# Design review: a nanobody against a Bacillus YpoC-like domain-containing protein

The starting design is a 114-residue nanobody that lies across helices and loops of a Bacillus YpoC-like domain-containing protein, using its framework as well as its CDR loops. All structures and outcomes here are computed predictions, with no experimental check.

Target sequence: MNLSKPWLEEDKYIPQLLQEWKSLEIEIKTLFANRQNDAVLLPMKQGIDLLIRFVFWSNKLPVVKLEEADIDGLLIKPVNFMERIQFLMLRPNLYPSFRQLTELFSEQEKQYSKYLAIEETKRKK

Starting nanobody: DVQLQESGGGLVQAGGSLRLSCAASGSVSSFEVMGWWRQAPGKEREFVARISDEGITDLADSVKGRFTISIDSAENTLALQMNRLKPEDTAVYYCFAADDRLYWGQGTQVTVSS

Here is the predicted structure of the unmutated complex.
């Protein structure tokens, strides 16, 4: 634990990561509603970092470089993840970028929940 | 550039054993993690096992007690010992390794007949 390798215990740390995302999502919605576009940059970058961690940790891997070849090898990921994450990183303070980030989290949660449901069935044996 | 090559796949009857190996063109000790995923025909890919550079292992519940993952430093290989094989273990098995990059092998077919 104290070696900073949470991906070795991803089933413990992914729920905490998702709680952090829920808090960021509310903050970002509020900032956009108040038209504080400059203020969204930091929490959007934090949300993008959380999404990247969520994707790699779902695959039981540490975060590696975001190269197309490395992303193509991931088994549990959103459709067209590389193109979509690049869109976010280019213009993170746009509302369409926030919508895309929310969609990516939702898609990854579905993939991860499906994996957990499969593991739950195996554990009952 | 690291290349991973699986070997040891094949046809075996249920209840039998196979040992898969994954050779790396670089040192296996340089990776933070190595492991195996598999994909059966018509099914989604699934995690099988991983081993960290500190020797911490994790195995899928479906293979726990039957499969063992290890690193052979002398042979510079990752190994997966598969015992008490079931038809449900039939799949292509993919070796992976990660440092600051992610590497995959081409896969090896394991077929378990009744």
């Amino acid at each position: 634990m104290n070696l900073s390798k949470p991906w070795l215990e991803e089933d413990k740390y992914i729920p905490q990561l998702l709680q952090e995302w829920k808090s960021l999502e509310i903050e970002i919605k509020t900032l956009f509603a108040n038209r504080q576009n400059d203020a969204v940059l930091l929490p959007m970058k934090q949300g993008i970092d959380l999404l990247i961690r969520f994707v790699f940790w779902s695959n039981k891997l540490p975060v590696v470089k975001l190269e197309e070849a490395d992303i193509d090898g991931l088994l549990i990921k959103p459709v067209n993840f590389m193109e979509r994450i690049q869109f976010l990183m280019l213009r993170p303070n746009l509302y369409p970028s926030f919508r895309q980030l929310t969609e990516l989290f939702s898609e990854q949660e579905k993939q991860y929940s499906k994996y957990l449901a499969i593991e739950e069935t195996k554990r009952k044996k | 550039d690291v290349q991973l090559q699986e070997s040891g796949g094949g046809l075996v009857q249920a209840g039998g054993s196979l040992r898969l190996s994954c050779a790396a063109s670089g040192s296996v000790s340089s990776f933070e993690v190595m492991g195996w995923w598999r994909q059966a025909p018509g099914k989604e890919r699934e995690f099988v096992a991983r081993i960290s550079d500190e020797g911490i292992t994790d195995l899928a519940d479906s293979v726990k007690g039957r499969f063992t993952i290890s690193i052979d430093s002398a042979e510079n290989t990752l190994a997966l010992q598969m015992n008490r094989l079931k038809p449900e273990d039939t799949a292509v098995y993919y070796c992976f390794a990660a440092d600051d990059r992610l590497y995959w092998g081409q896969g090896t077919q394991v077929t378990v007949s009744s």

Numbering is sequential along each chain and follows no antibody scheme. In CDR1, V33 rests against target W7 and P62. In CDR2, R50 hydrogen-bonds to the target's backbone, while acidic neighbours pair with target K5 and K60. In CDR3, F96 and L102 meet target L61, and R101 pairs with target D70. Framework residues W37, F47 and W104 extend the contact surface.

## CDR2's acidic edge and the CDR3 loop

Trial 1 makes the substitutions D58E and D99R. Binder D58 forms a salt bridge with target K60 near the like-charged target E10, and binder D99 only grazes target V64. Should the binder carry both, its predicted affinity rises, and this variant becomes the baseline, the best design so far. E58 keeps the bridge and also lies against target K60, while R99 stays peripheral. Binder E32 and A98 gain contact with target P62, though binder R50 and D100 lose their salt bridges. Glutamate's extra reach may help, but neither substitution is tested alone.

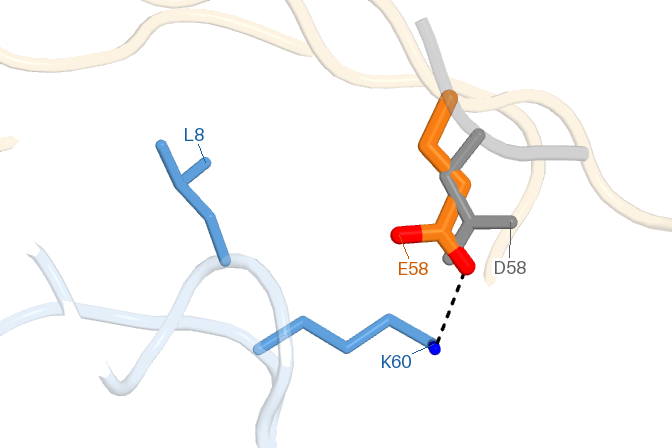
D58E beside target L8 and K60, with the old side chain gray, the new one orange and target residues blue. Each close-up shows one of several predicted models, with close polar atoms joined by dashes; a bond that most other predictions lack is treated as absent in the text.

Trial 2 combines D100G and R101Q. Binder D100 makes a backbone-to-backbone hydrogen bond with target K65, and binder R101 lies against target E67 while bridging to D70. The prediction for the pair: a worse binder. The nanobody docks differently, with G100 hydrogen-bonding to target S113 and Q101 touching target P15. Losing the charge pair and loosening the loop with glycine could both undermine the original placement.

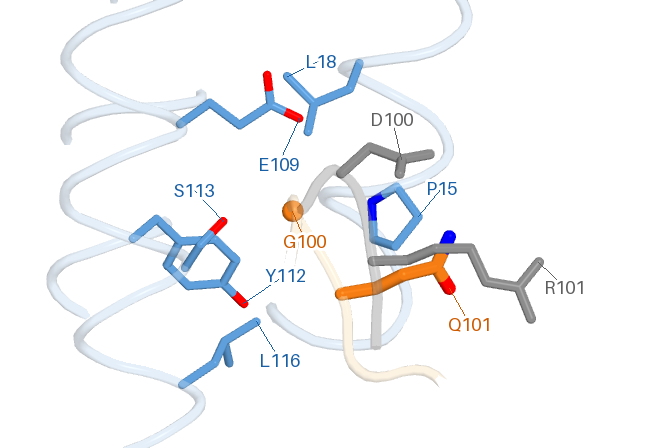
D100G and R101Q near target P15 and S113, with the old binder laid onto the new pose.

Trial 3 pairs R99V with L102M. Binder R99 skims target V64, whereas binder L102 nestles against target L61, D70 and L74. Benchmarked against the baseline, the variant ranks far lower for predicted binding. It cannot be placed reliably, so its new contacts are unknown. Flexible methionine may fill this largely nonpolar site less well than branched leucine, though R99V may also contribute.

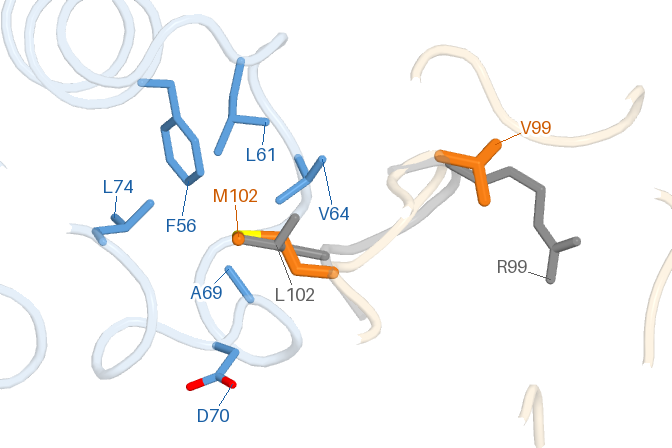
L102M and R99V with target L61, V64, D70 and L74.

## CDR1 and the neighbouring loops

Trial 4 introduces E32W and R101Y. Binder E32 touches target P62, and binder R101 pairs with target D70. According to the prediction, the variant binds far worse than the baseline. No dependable binding geometry emerges. Tyrosine cannot replace the positive charge, and either aromatic ring might crowd the interface.

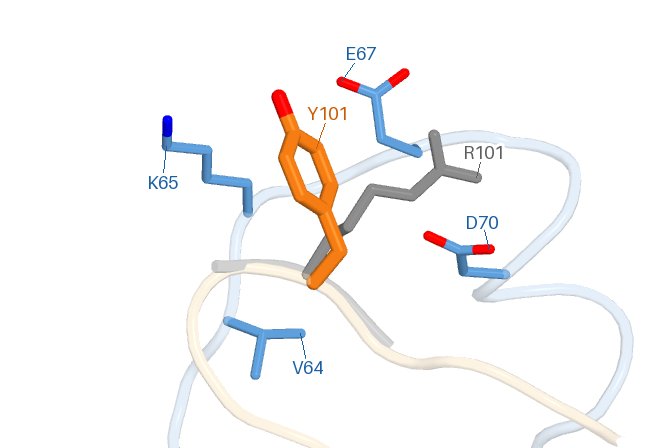
R101Y with target V64, K65, E67 and D70.

Trial 5 makes V28I and S52T. Binder V28 has no lasting target contact, and binder S52 just brushes target L8. With both installed, the nanobody is predicted to be a superior binder, and it becomes the baseline. I28 still makes no steady contact, T52 lightly touches target W7 and L8, and binder W37 regains contact with target N59. Threonine's added methyl may suit its nonpolar neighbours, but these small changes do not clearly explain the gain.

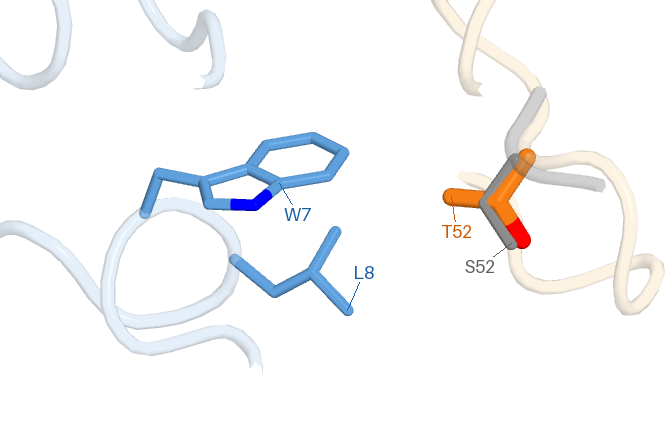
S52T beside target W7 and L8.

Trial 6 tests E32T and I56G. Binder E32 now rests on target W7 and P62, and binder I56 grazes target L8. Should the binder carry this pair, its expected affinity falls sharply. Its position on the target becomes uncertain. Both side chains shrink, which may leave the target's nonpolar patch less well covered.

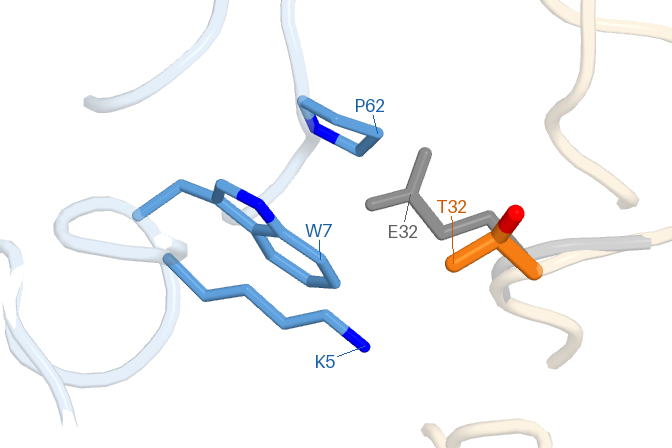
E32T near target K5, W7 and P62, with the variant laid onto the earlier design's pose.

## Charged residues facing target K60 and D70

Trial 7 brings in E58N and R101S. Binder E58 and R101 form salt bridges with target K60 and D70, respectively. The computed result: a much worse binder. No trustworthy complex forms in the model. Neutral side chains can preserve neither bridge, a likely cause, although their separate costs are unknown.

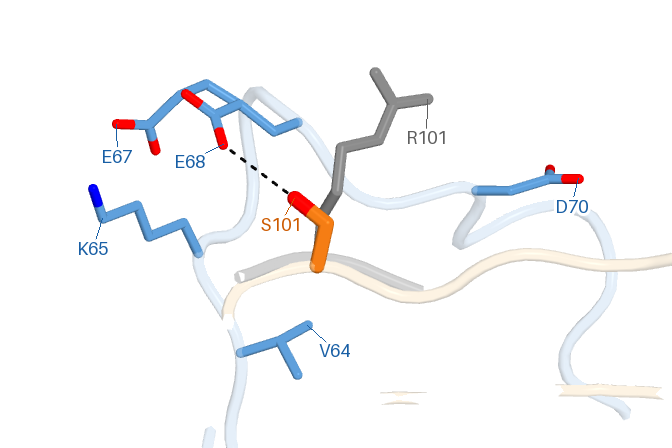
R101S with target K65, E67, E68 and D70.

Trial 8 combines R50K and D100E. Binder R50 lies against target W7, L8 and K60 and hydrogen-bonds to their backbone, while the backbone of binder D100 bonds to target K65. Set against the baseline, the variant ranks far lower for modelled binding. Its placement is unresolved. Both substitutions preserve charge, and the contacts do not reveal whether one of them or the combination is responsible.

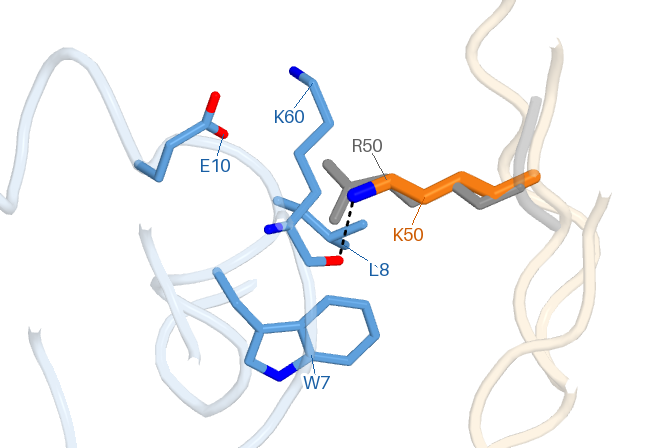
R50K with target W7, L8, E10 and K60.

Trial 9 makes R50M and R99T, replacing the same hydrogen-bond donor and the arginine that skims target V64. The prediction has this variant binding far worse than the baseline. It finds no convincing fit. Methionine's side chain cannot donate hydrogen bonds to the target's backbone, which plausibly matters, though R99T removes a positive charge too.

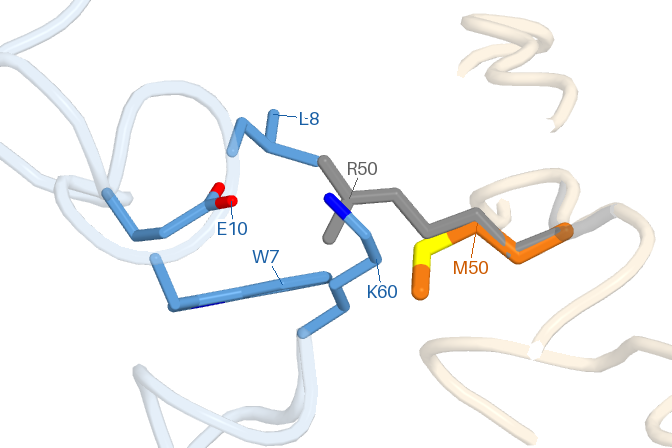
R50M near target W7, L8 and K60, with the variant laid onto the earlier design's pose.

## CDR3 along the target's L61 to L74 stretch

Trial 10 pairs F96S with L102M. Both original residues touch target L61, and binder L102 also reaches target D70 and L74. With these installed, the nanobody is expected to be a far inferior binder. The model cannot settle its orientation. Small, polar serine probably leaves target L61 poorly covered, but L102M is also a suspect after trial 3.

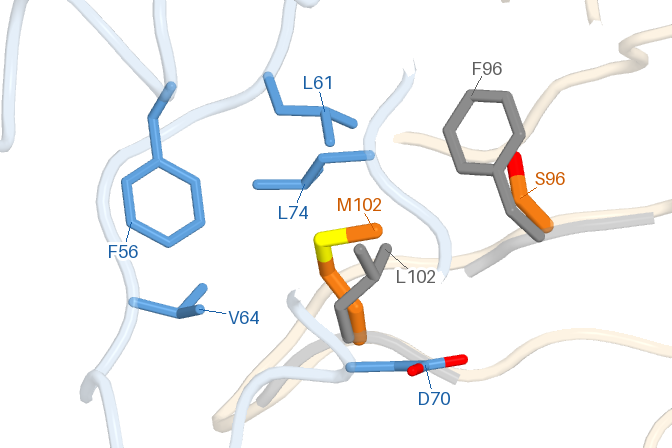
F96S and L102M with target F56, L61, D70 and L74.

Trial 11 tests R101K with L102M. Binder R101 bridges to target D70, next to the contact of binder L102 with target L61 and L74. Should the binder carry both, its predicted affinity drops steeply. There is no reliable structure to inspect. Lysine keeps the charge, so arginine's geometry, leucine's shape or both appear to matter.

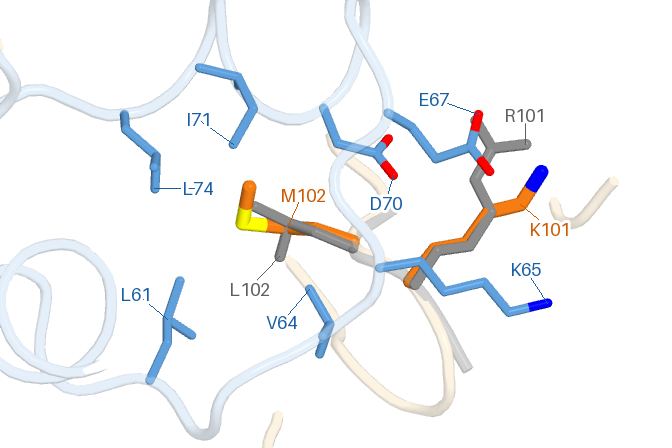
R101K and L102M with target L61, E67, D70 and L74.

Trial 12 introduces T52I and R101L. Binder T52 brushes target W7 and L8, and binder R101 engages target E67 and D70. The forecast for these substitutions: a far worse binder. How it would dock is unclear. Leucine offers no charge to the acidic patch, which fits the other replacements of R101, although the larger I52 could add strain.

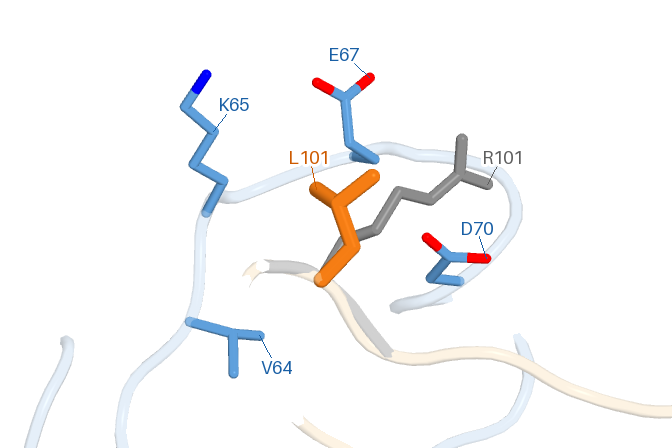
R101L with target V64, K65, E67 and D70.

Trial 13 makes R99W and L102F. Binder R99 sits at the fringe of target V64, and binder L102 against target L61, D70 and L74. Compared with the baseline, the variant ranks far lower for computed binding. No well-defined arrangement results. Phenylalanine may be too bulky for the leucine site, but the tryptophan's effect cannot be separated out.

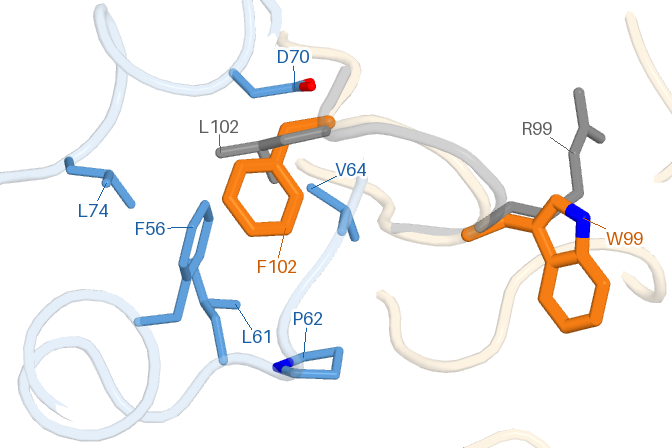
R99W and L102F with target F56, L61, V64 and L74.

Trial 14 combines F96M and D100F. Binder F96 touches target L61, and binder D100 holds target K65 through its backbone. According to the prediction, the variant binds much worse than the baseline. Its contacts cannot be read with confidence. Methionine remains nonpolar and phenylalanine could keep a backbone bond, so the cause is unclear; a change in CDR3 shape is one possibility.

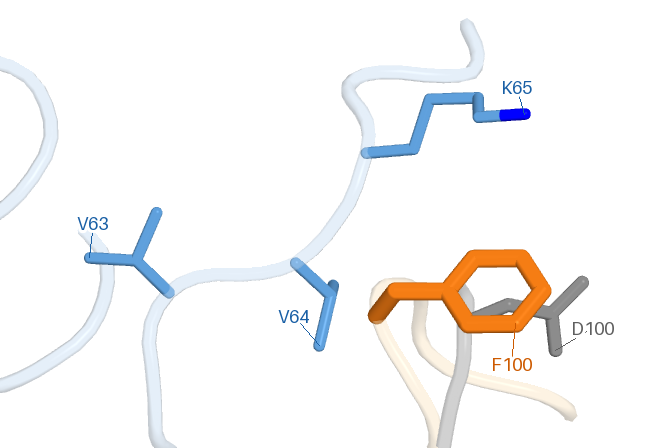
D100F near target V63, V64 and K65, with the variant laid onto the earlier design's pose.

## The surface around target W7, L61 and P62

Trial 15 tests E32R and D53A. Binder E32 lies against target W7 and P62, and binder D53 forms a salt bridge with target K5. With both in place, the nanobody is modelled as a far inferior binder. It has no secure placement. Removing acidic groups and adding a positive one probably works against the target's lysine.

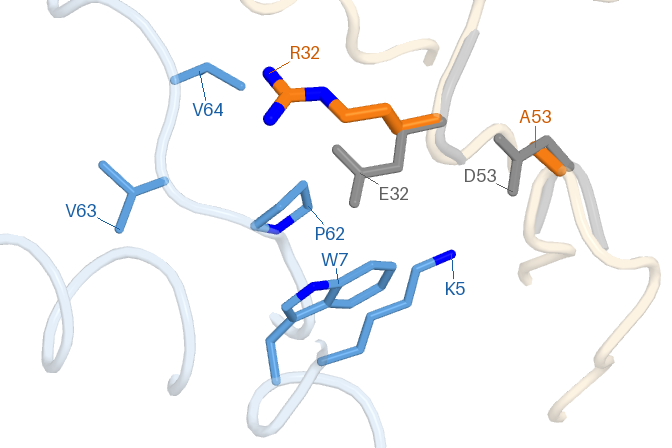
E32R and D53A near target K5, W7 and P62, with the variant laid onto the earlier design's pose.

Trial 16 pairs R50K with F96L. Binder R50 hydrogen-bonds to the backbone of target W7, L8 and K60, and binder F96 meets target L61. Should the binder carry both, its predicted affinity rises, making this the new baseline. K50 keeps the bonds to target W7 and K60, and L96 still touches target L61. Binder L102 now also reaches target F56 and V64, binder W37 trades target N59 and L75 for L61, and binder E54 loses its bridge to target K5. The smaller leucine may let its neighbours settle closer, though the credit cannot be divided. Lysine is tolerated here, suggesting that trial 8 suffers from D100E or that K50 depends on L96.

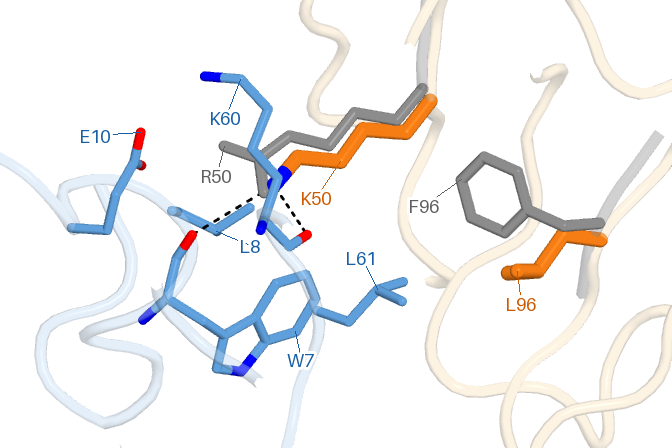
R50K and F96L with target W7, L8, K60 and L61.

Trial 17 makes V33I and T52V. Binder V33 rests on target W7 and P62, and binder T52 now sits against target W7 and L8. The predicted outcome: a much worse binder. I33 keeps the same partners, but V52 and binder K50 no longer lie against target W7. Binder D100 loses its bond to target K65, while framework R45 gains backbone bonds to target G73 and L75. Extra bulk at position 33 or the missing hydroxyl at 52 may tilt the nanobody toward its framework.

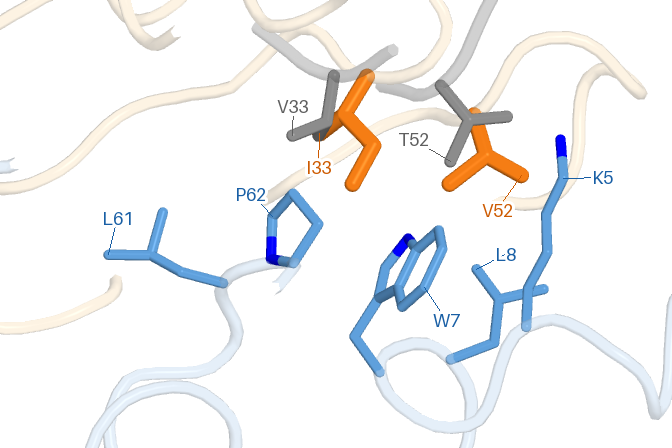
V33I and T52V with target W7, L8, L61 and P62.

Trial 18 introduces V33G and L102N. Binder V33 covers target W7 and P62, and binder L102 contacts target F56, L61, V64, D70 and L74. Benchmarked against the baseline, the variant ranks far lower for predicted binding. No credible docking emerges. Deleting one nonpolar side chain and making the other polar probably weakens both hydrophobic contacts.

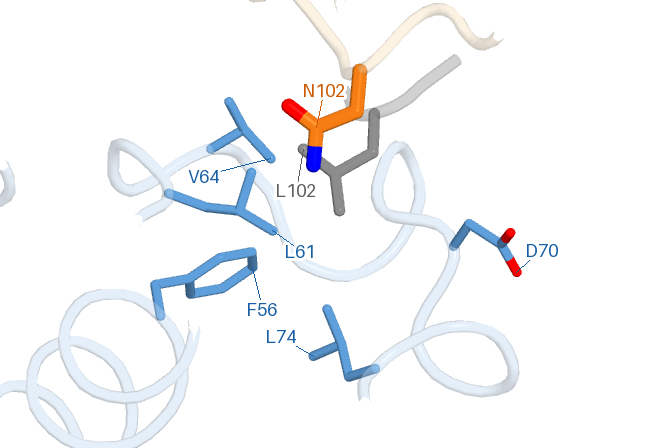
L102N with target F56, L61, V64, D70 and L74.

## The whole interface

The best design comes from trial 16 and carries V28I, R50K, S52T, D58E, F96L and D99R. It is predicted to bind far better than the start, with a confidently modelled interface.

Final nanobody: DVQLQESGGGLVQAGGSLRLSCAASGSISSFEVMGWWRQAPGKEREFVAKITDEGITELADSVKGRFTISIDSAENTLALQMNRLKPEDTAVYYCLAARDRLYWGQGTQVTVSS

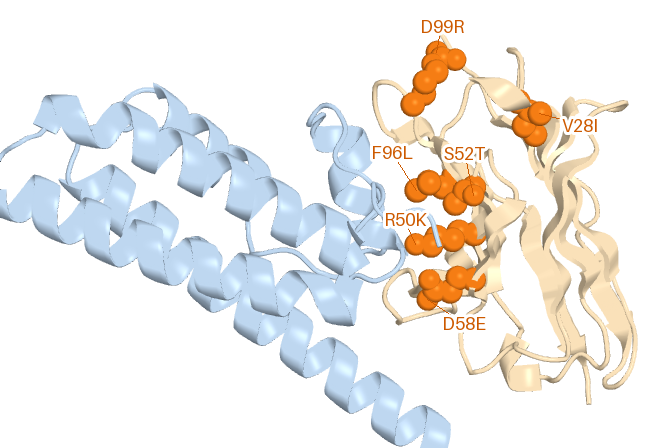
The final complex, with the target pale blue, the binder pale orange and side chains that differ from the start as orange spheres.

Because substitutions come in pairs, preferences at single positions are inferences. The predictions favor compact nonpolar side chains at the core: leucine at binder positions 96 and 102 around target L61, and valine at 33 against target W7 and P62. Nearby, they favor threonine at binder position 52 and a positive hydrogen-bond donor at 50, with lysine preferred in combination with L96.

Around that core, they favor complementary charges: binder R101 for target D70, binder E58 for target K60 and binder D53 for target K5. Binder E32 and D100 are worth retaining, while the framework contacts remain untested. The predictions argue against neutralizing those charge pairs, replacing R101 or L102 even conservatively, changing the size of V33, or putting a small polar residue at position 96.